User: A tryptophan sits among tyrosines and acidic side chains at this site on CutA, a divalent-cation tolerance protein from Actinomycetes. I have the target and a nanobody, numbered sequentially along each chain.

Target: MTAENVVVTTTTDSEDAARSLAAGAIEARLGACAQVLGPVTSVYRWEGAVQTEPEWRVEIKTTARRSEELTAHLLEHHTYDTPEVITTPITGGSPAYLSWLAEETR

Starting nanobody: QVQLQESGGGLVQAGGSLRLSCAVSGSSLRRLVMGWYRQAPGKQREFVASITSTGRTKYRDSVKGRFTISRDNAKNTVYLQMNSLKPEDTAVYYCNARETRPHSSRAGEEYWGQGTQVTVSS

A model of the two together, with the target as the first chain:
């Protein structure tokens, strides 16, 4: 009754770092597919001022069962001191794709 | 203004243990990456251990298994438990704090304590 599949999202400040996190997660079978998007513009407040900086976004499709281990993996290999690692539910999708996702993250 | 105060240093025989403390004022540990560095006479300051705001730890290879960094958010204090001490661990130990920055690998403001002497006799 809870989402069986999730997207875990993180960001980096270089494309090479994003590609490295994506590859590592897939090679460890902690995700089935990782997409690197970027550059994106991140706007956030820090030390009293608004910052505007490019980042690369990594979106990793996985199962809820693997998501805690994936999060720990991303934190371990991340280049930031305070990385964004956020989990969102996949509430549905094409059946064949979701079956493949589950098989690759078993 | 963030201020760091080390304590717990002293003289100890090889094989002994010490526990260093670093009391933090002017900011919460929850916003800081905390670390310990050391400097022996005539040598460069070197990394010993760090602990992130979320509790993830890193250690210099030569101290792994012997030293443990920990944090107490309620007391706003970070500890370095040093076991199985060796003469080569003799140094001034400095507490270090670095403000974390989301969305960037660039470090925030960095702060240093005044150091505490650890002397390990053979």
């Amino acid at each position: 009754m809870t989402a069986e599949n999730v997207v875990v999202t993180t960001t980096t400040d270089s494309e090479d770092a994003a590609r490295s996190l994506a590859a590592g997660a897939i090679e460890a079978r902690l995700g089935a597919c990782a997409q690197v998007l970027g550059p994106v513009t991140s706007v956030y407040r820090w030390e009293g001022a608004v910052q505007t900086e490019p980042e690369w976004r990594v979106e990793i499709k996985t199962t809820a069962r693997r998501s805690e281990e994936l999060t720990a993996h991303l934190l371990e290999h991340h280049t930031y001191d305070t990385p964004e690692v956020i989990t969102t539910p996949i509430t549905g999708g094409s059946p064949a794709y979701l079956s493949w996702l589950a098989e690759e993250t078993r | 203004q963030v201020q760091l105060q080390e304590s717990g240093g002293g003289l100890v025989q090889a094989g002994g243990s010490l526990r260093l403390s670093c009391a933090v004022s002017g900011s919460s540990l929850r916003r800081l990456v905390m670390g310990w560095y050391r400097q022996a006479p005539g040598k460069q300051r070197e990394f010993v251990a760090s602990i992130t705001s979320t509790g993830r730890t890193k250690y210099r290879d030569s101290v792994k298994g012997r030293f443990t960094i920990s944090r107490d958010n309620a007391k706003n204090t970070v500890y370095l438990q040093m076991n199985s001490l060796k003469p080569e661990d003799t140094a001034v130990y400095y507490c270090n704090a670095r403000e974390t920055r989301p969305h960037s690998s660039r470090a925030g403001e960095e702060y240093w304590g005044q150091g505490t002497q650890v002397t390990v006799s053979s």

What kind of evidence is there?

Expert: The structures are computed, and every verdict on binding is a prediction from the modelled interface, not a measurement. Each variant is compared with the template, the best design so far.

User: In the binder's CDR3 loop, Glu99 rests on target Trp46 near the like-charged Glu47, while Pro102 lies against Trp46 and Tyr44 and hydrogen-bonds to the latter through its backbone. Do E99K and P102G make a weaker binder?

Expert: Yes, a far weaker one is predicted, with no reliable pose. Glycine may loosen the loop, but neither replacement is tested alone.

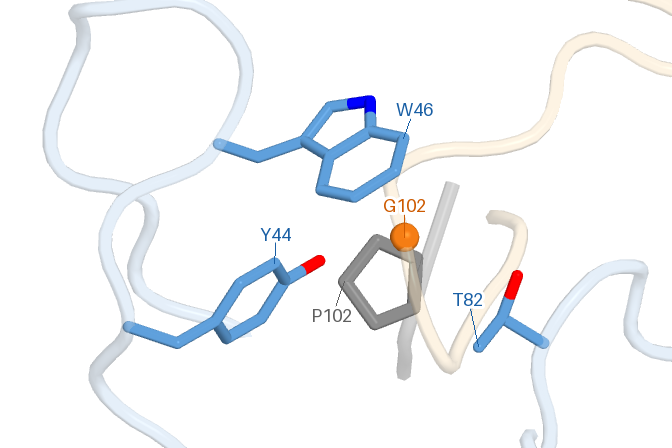
P102G beside target Tyr44, Trp46 and Thr82, with old side chains gray, new ones orange and target residues blue. Throughout, dashed lines are the polar contacts of just the one model drawn; the text counts only contacts that most of the models share.

User: Binder Arg98 forms a salt bridge with target Asp81. Arg101 forms one with target Glu53, hydrogen-bonds to Tyr44 and Gln51, and touches Trp46. Are R98W and R101L predicted to strengthen or weaken binding?

Expert: They are predicted to weaken it, and the placement becomes uncertain. Removing positive charges that face an acidic surface is a plausible cause.

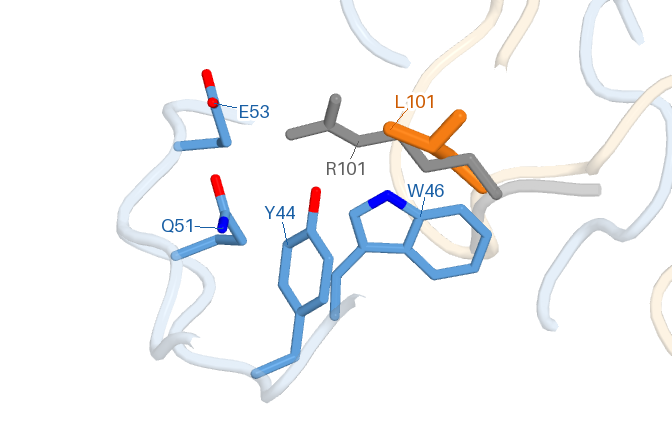
R101L with target Tyr44, Trp46, Gln51 and Glu53.

User: Binder His103 contacts target Tyr44 and hydrogen-bonds to Glu55 and, by its backbone, Tyr80. Ser105 hydrogen-bonds to target Asp13 and touches Thr79 and Tyr80. Do H103S and S105L strengthen or weaken the complex?

Expert: They weaken the modelled complex greatly, leaving no dependable pose. Serine lacks histidine's reach and leucine has no hydroxyl to offer, so either could be responsible.

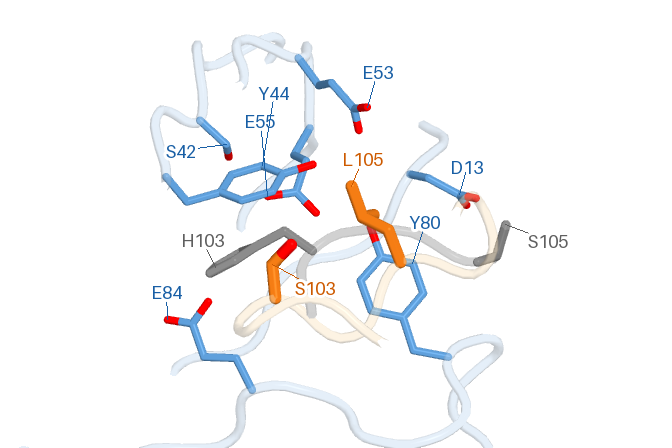
H103S and S105L among target Asp13, Tyr44, Glu55 and Tyr80.

User: Binder Thr100 touches target Asp81 and hydrogen-bonds to Thr82, and Glu99 still sits by target Trp46 and Glu47. How do E99N and T100Q alter recognition?

Expert: Predicted recognition improves, and this becomes the template. Asn99 stays on target Trp46 and hydrogen-bonds to Glu47. Gln100 bonds to target Thr82 and, through its backbone, Trp46. Relief of charge repulsion probably helps, though the credit belongs to the pair.

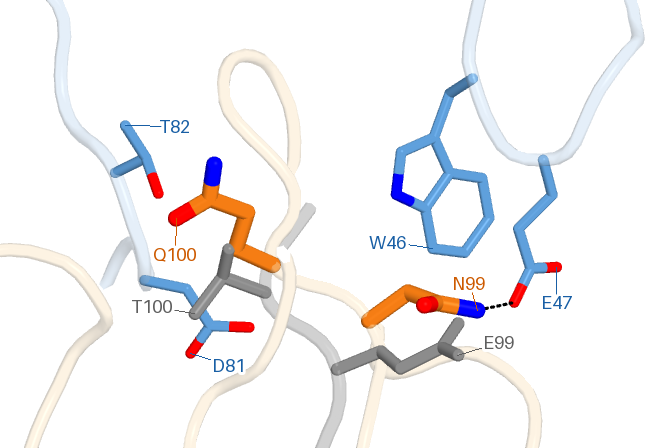
E99N and T100Q with target Trp46, Glu47, Asp81 and Thr82.

User: Binder Gln100 now links target Trp46 and Thr82, and His103 touches target Glu84 as well as Tyr44, Glu55 and Tyr80. Would Q100S with H103R bind more weakly?

Expert: Yes, much more weakly in the prediction. Arg103 gains salt bridges to target Glu55 and Glu84, but Ser100 trades its predecessor's bonds for one to Asp81, and binder Asn99 loses its grip. The new charge pairs apparently cannot offset the disruption.

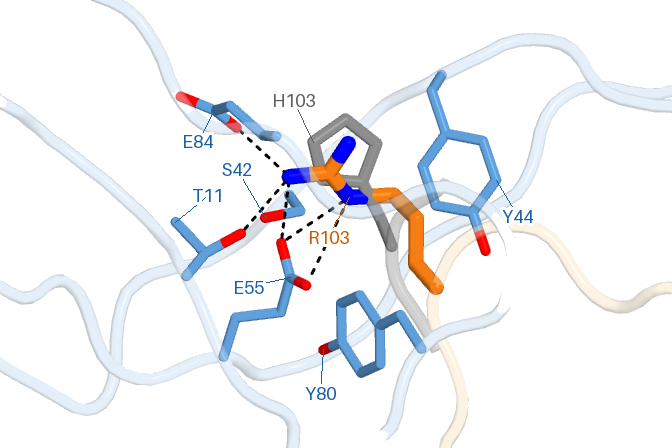
H103R near target Thr11, Tyr44, Glu55, Tyr80 and Glu84.

User: Binder Arg56, in CDR2, leans on target Leu75, and Pro102 on target Tyr44. Should R56F and P102G strengthen or weaken binding?

Expert: They are predicted to weaken it sharply, and no trustworthy pose emerges. Both variants with Gly102 fare badly, which suggests too much flexibility, though each carries another replacement.

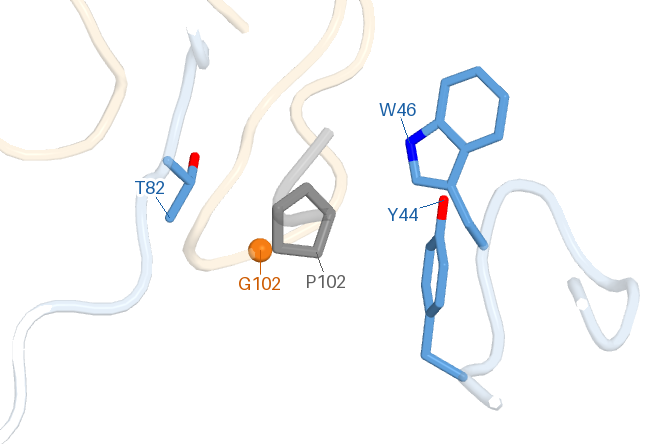
P102G, laid onto the earlier design's pose, with target Tyr44, Trp46 and Thr82.

User: Binder Pro102 still rests on target Tyr44, while Ala107 has no lasting contact. What do P102I and A107V do to the complex?

Expert: They strengthen it in the model, and both enter the template. Ile102 settles against target Thr82, and Val107 grazes Trp46. Binder Arg101 leaves target Tyr44, Trp46 and Glu53 for Tyr80 and Asp81. This rearrangement may matter more than the new side chains' own contacts.

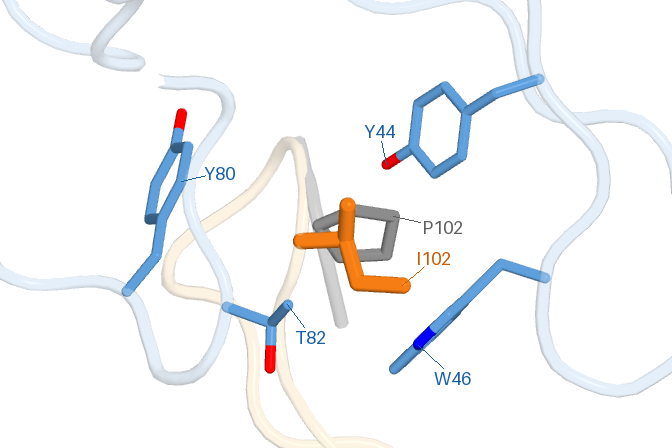
P102I with target Tyr44, Trp46, Tyr80 and Thr82.

User: In this template, binder Asn99 touches and hydrogen-bonds to target Glu47. How does N99I alter recognition?

Expert: It improves in the prediction, so Ile99 is carried forward. Isoleucine gives up the hydrogen bond but lies against both target Trp46 and Glu47. Covering the tryptophan with a nonpolar group seems worth more than that bond.

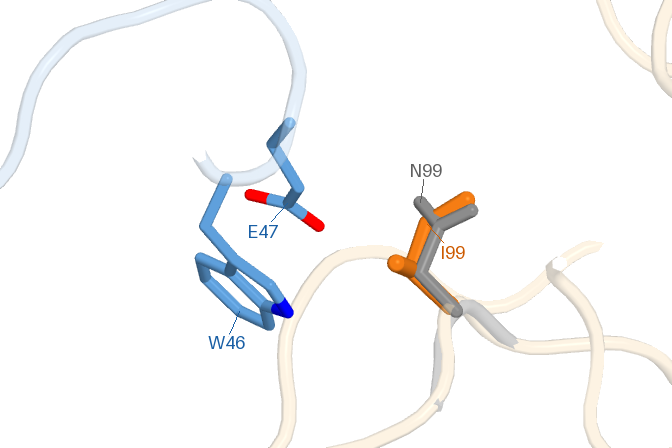
N99I beside target Trp46 and Glu47.

User: Binder Arg101 now bonds along target Thr79, Asp81 and Thr82, with a salt bridge to Asp81 and contact with Tyr80. Gly108 only brushes target Trp46 and Glu47. Do R101G and G108L make a weaker binder?

Expert: Yes, weaker binding is expected. Both new residues merely skim target Trp46, and binder Arg98 also loses its salt bridge. Losing the arginine's network is the likelier cause, though it is not isolated.

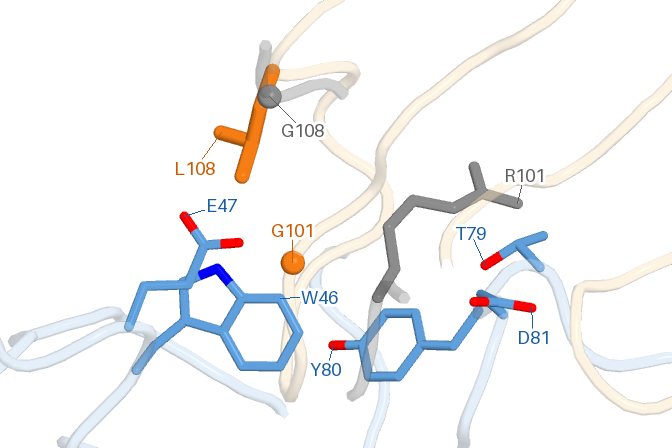
R101G and G108L with target Trp46, Glu47, Thr79, Tyr80 and Asp81.

User: Binder Ile99 covers target Trp46 and Glu47, and Ser104 lightly touches target Asp13, Tyr44, Glu53 and Tyr80. Which way do I99F and S104Y move predicted binding?

Expert: They weaken it considerably. Phe99 keeps only target Glu47. Tyr104 presses against target Asp13, Glu53 and Glu55 and adds backbone hydrogen bonds, but binder Arg101 loses its salt bridge to Asp81. The added bulk may push the loop out of place.

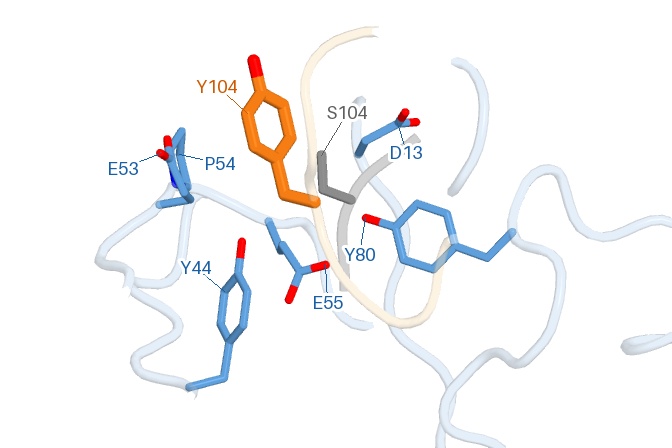
S104Y among target Asp13, Tyr44, Glu53, Glu55 and Tyr80.

User: Binder Arg56 now hydrogen-bonds to the backbone of target Asp81, and Gln100 to target Trp46 and Thr82. Do R56W and Q100R strengthen or weaken the complex?

Expert: They weaken the computed complex. Trp56 finds no stable partner, and Arg100 keeps the backbone bond to target Trp46 but loses Thr82. Both give up a hydrogen bond to the same target loop, which may explain the decline.

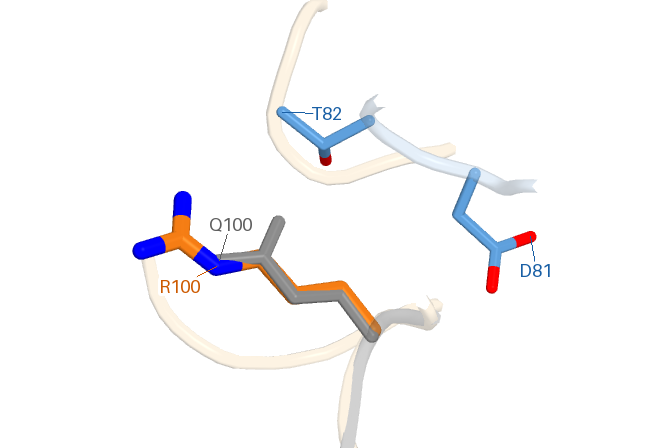
Q100R near target Asp81 and Thr82.

User: Binder Ser53, in CDR2, hydrogen-bonds to target Thr82, and Gly108 sits at the edge of target Trp46 and Glu47. How do S53Y and G108A affect recognition?

Expert: Modelled recognition worsens. Neither new residue holds a contact, and binder Arg106 lets go of target Trp46 and Gln51. Tyrosine may be too large for serine's role, or the loop may need glycine's freedom.

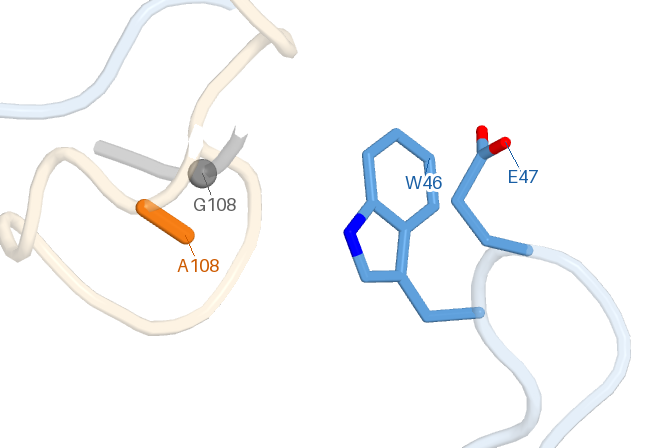
G108A beside target Trp46 and Glu47.

User: Binder Ile102 now has only glancing contact with target Tyr80, Thr82, Pro83 and Glu84. Does restoring proline, I102P, make a weaker binder?

Expert: Yes, it is predicted to be weaker. Pro102 rests on target Tyr44 and Thr82, while binder Arg101 swings back toward Tyr44, Trp46 and Gln51, leaving Thr79 and Tyr80. This lone replacement supports the idea that isoleucine helps by positioning its neighbor.

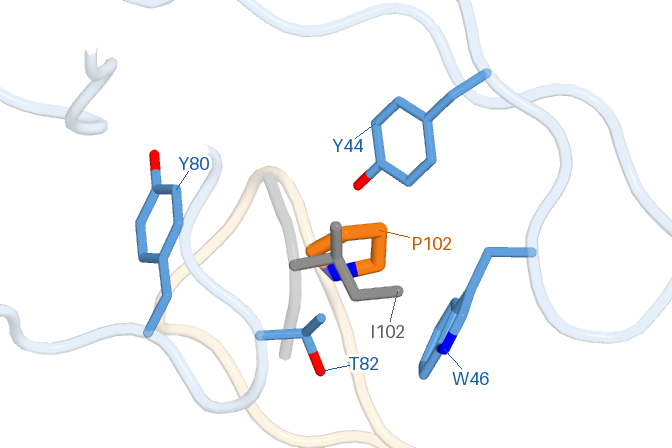
I102P with target Tyr44, Trp46, Tyr80 and Thr82.

User: Binder Ser104 makes only faint contact with target Asp13, Tyr44, Glu53 and Tyr80. Is S104H alone predicted to strengthen or weaken binding?

Expert: It is predicted to weaken it greatly. His104 nestles against target Asp13, Glu53, Pro54 and Glu55, but binder Arg101 loses its salt bridge to Asp81 and His103 its backbone bond to Tyr80. As with tyrosine, a ring here seems to gain contacts at its neighbors' expense.

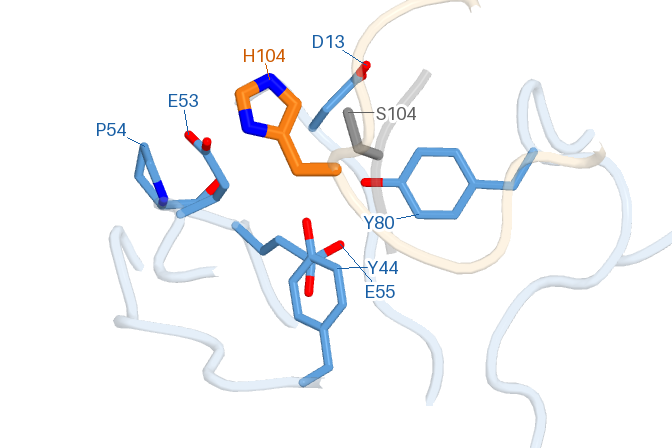
S104H among target Asp13, Tyr44, Glu53, Pro54, Glu55 and Tyr80.

User: Binder Arg98 pairs with target Asp81, and Gly108 skirts target Trp46 and Glu47. What happens to the complex with R98D and G108Y?

Expert: The modelled complex weakens. Neither new side chain stays in contact, and binder Arg101 switches its salt bridge from target Asp81 to Asp13. The charge reversal probably disfavors the approach to Asp81, though the tyrosine may contribute.

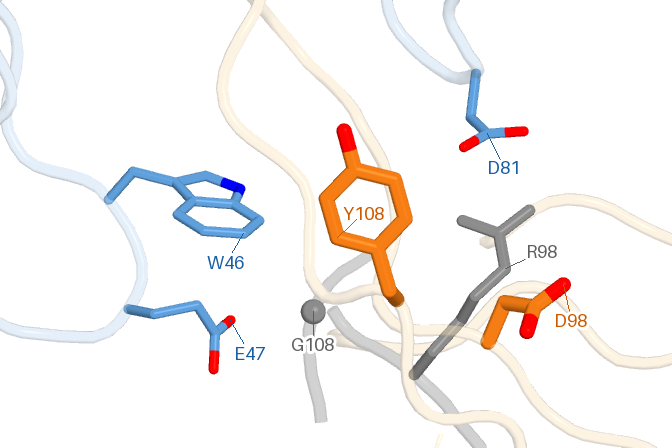
R98D and G108Y with target Trp46, Glu47 and Asp81.

User: Binder Ile102 grazes the target around Thr82, and His103 touches target Tyr44 and Glu84 while bonding to Glu55 and Tyr80. How do I102Q and H103Y alter recognition?

Expert: Predicted recognition is far worse, with no credible pose to explain why. Every variant replacing His103 suffers heavily, although always alongside another replacement.

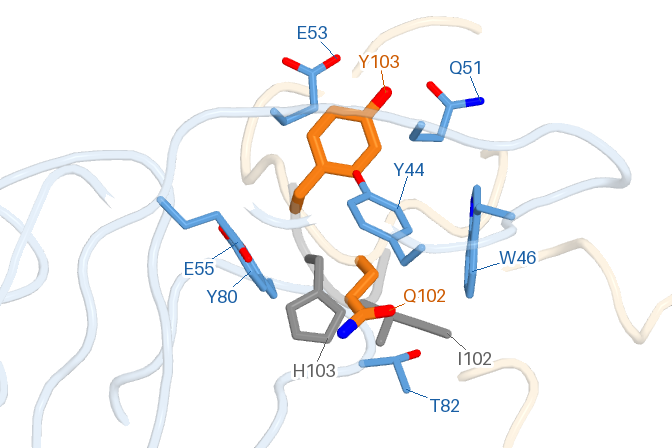
H103Y and I102Q near target Tyr44, Trp46, Glu55, Tyr80 and Thr82.

User: Which design comes out best overall?

Expert: The template carrying E99I, T100Q, P102I and A107V. It is predicted to bind far better than the start, with moderate confidence in its interface.

Final nanobody: QVQLQESGGGLVQAGGSLRLSCAVSGSSLRRLVMGWYRQAPGKQREFVASITSTGRTKYRDSVKGRFTISRDNAKNTVYLQMNSLKPEDTAVYYCNARIQRIHSSRVGEEYWGQGTQVTVSS

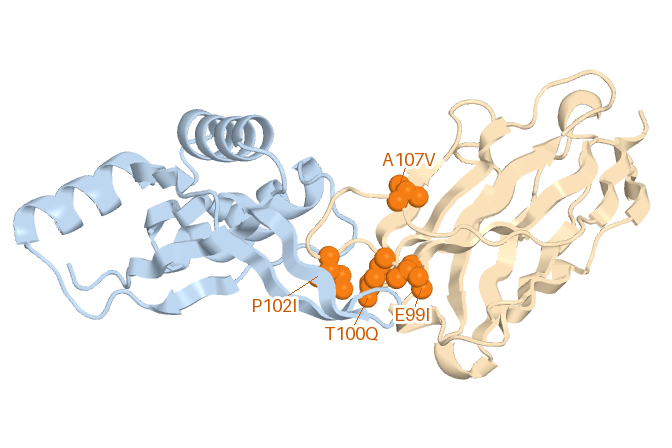
The whole final complex, with the target pale blue, the binder pale orange and side chains that differ from the start as orange spheres.

User: So what does this target want from a binder?

Expert: The predictions favor a CDR3 that spans Trp46 and the target loop around Asp81. On the binder, that means arginines at 98 and 101 for target Asp81, isoleucine at 99 against Trp46, and glutamine at 100 linking Trp46 to Thr82. Isoleucine at 102 beats proline, apparently by shaping the loop.

Binder His103 serves target Tyr44, Glu55 and Tyr80, Ser105 serves Asp13, and Arg106 reaches Trp46, Gln51 and Glu53. Ser53 and Arg56 add hydrogen bonds from CDR2.

The predictions argue against a ring at binder position 104 and, less directly because those replacements come in pairs, against acids at 98 or 99, glycine at 101 or 102, and anything larger than glycine at 108. Extra contacts appear to help only when the hold on target Trp46 and Asp81 survives.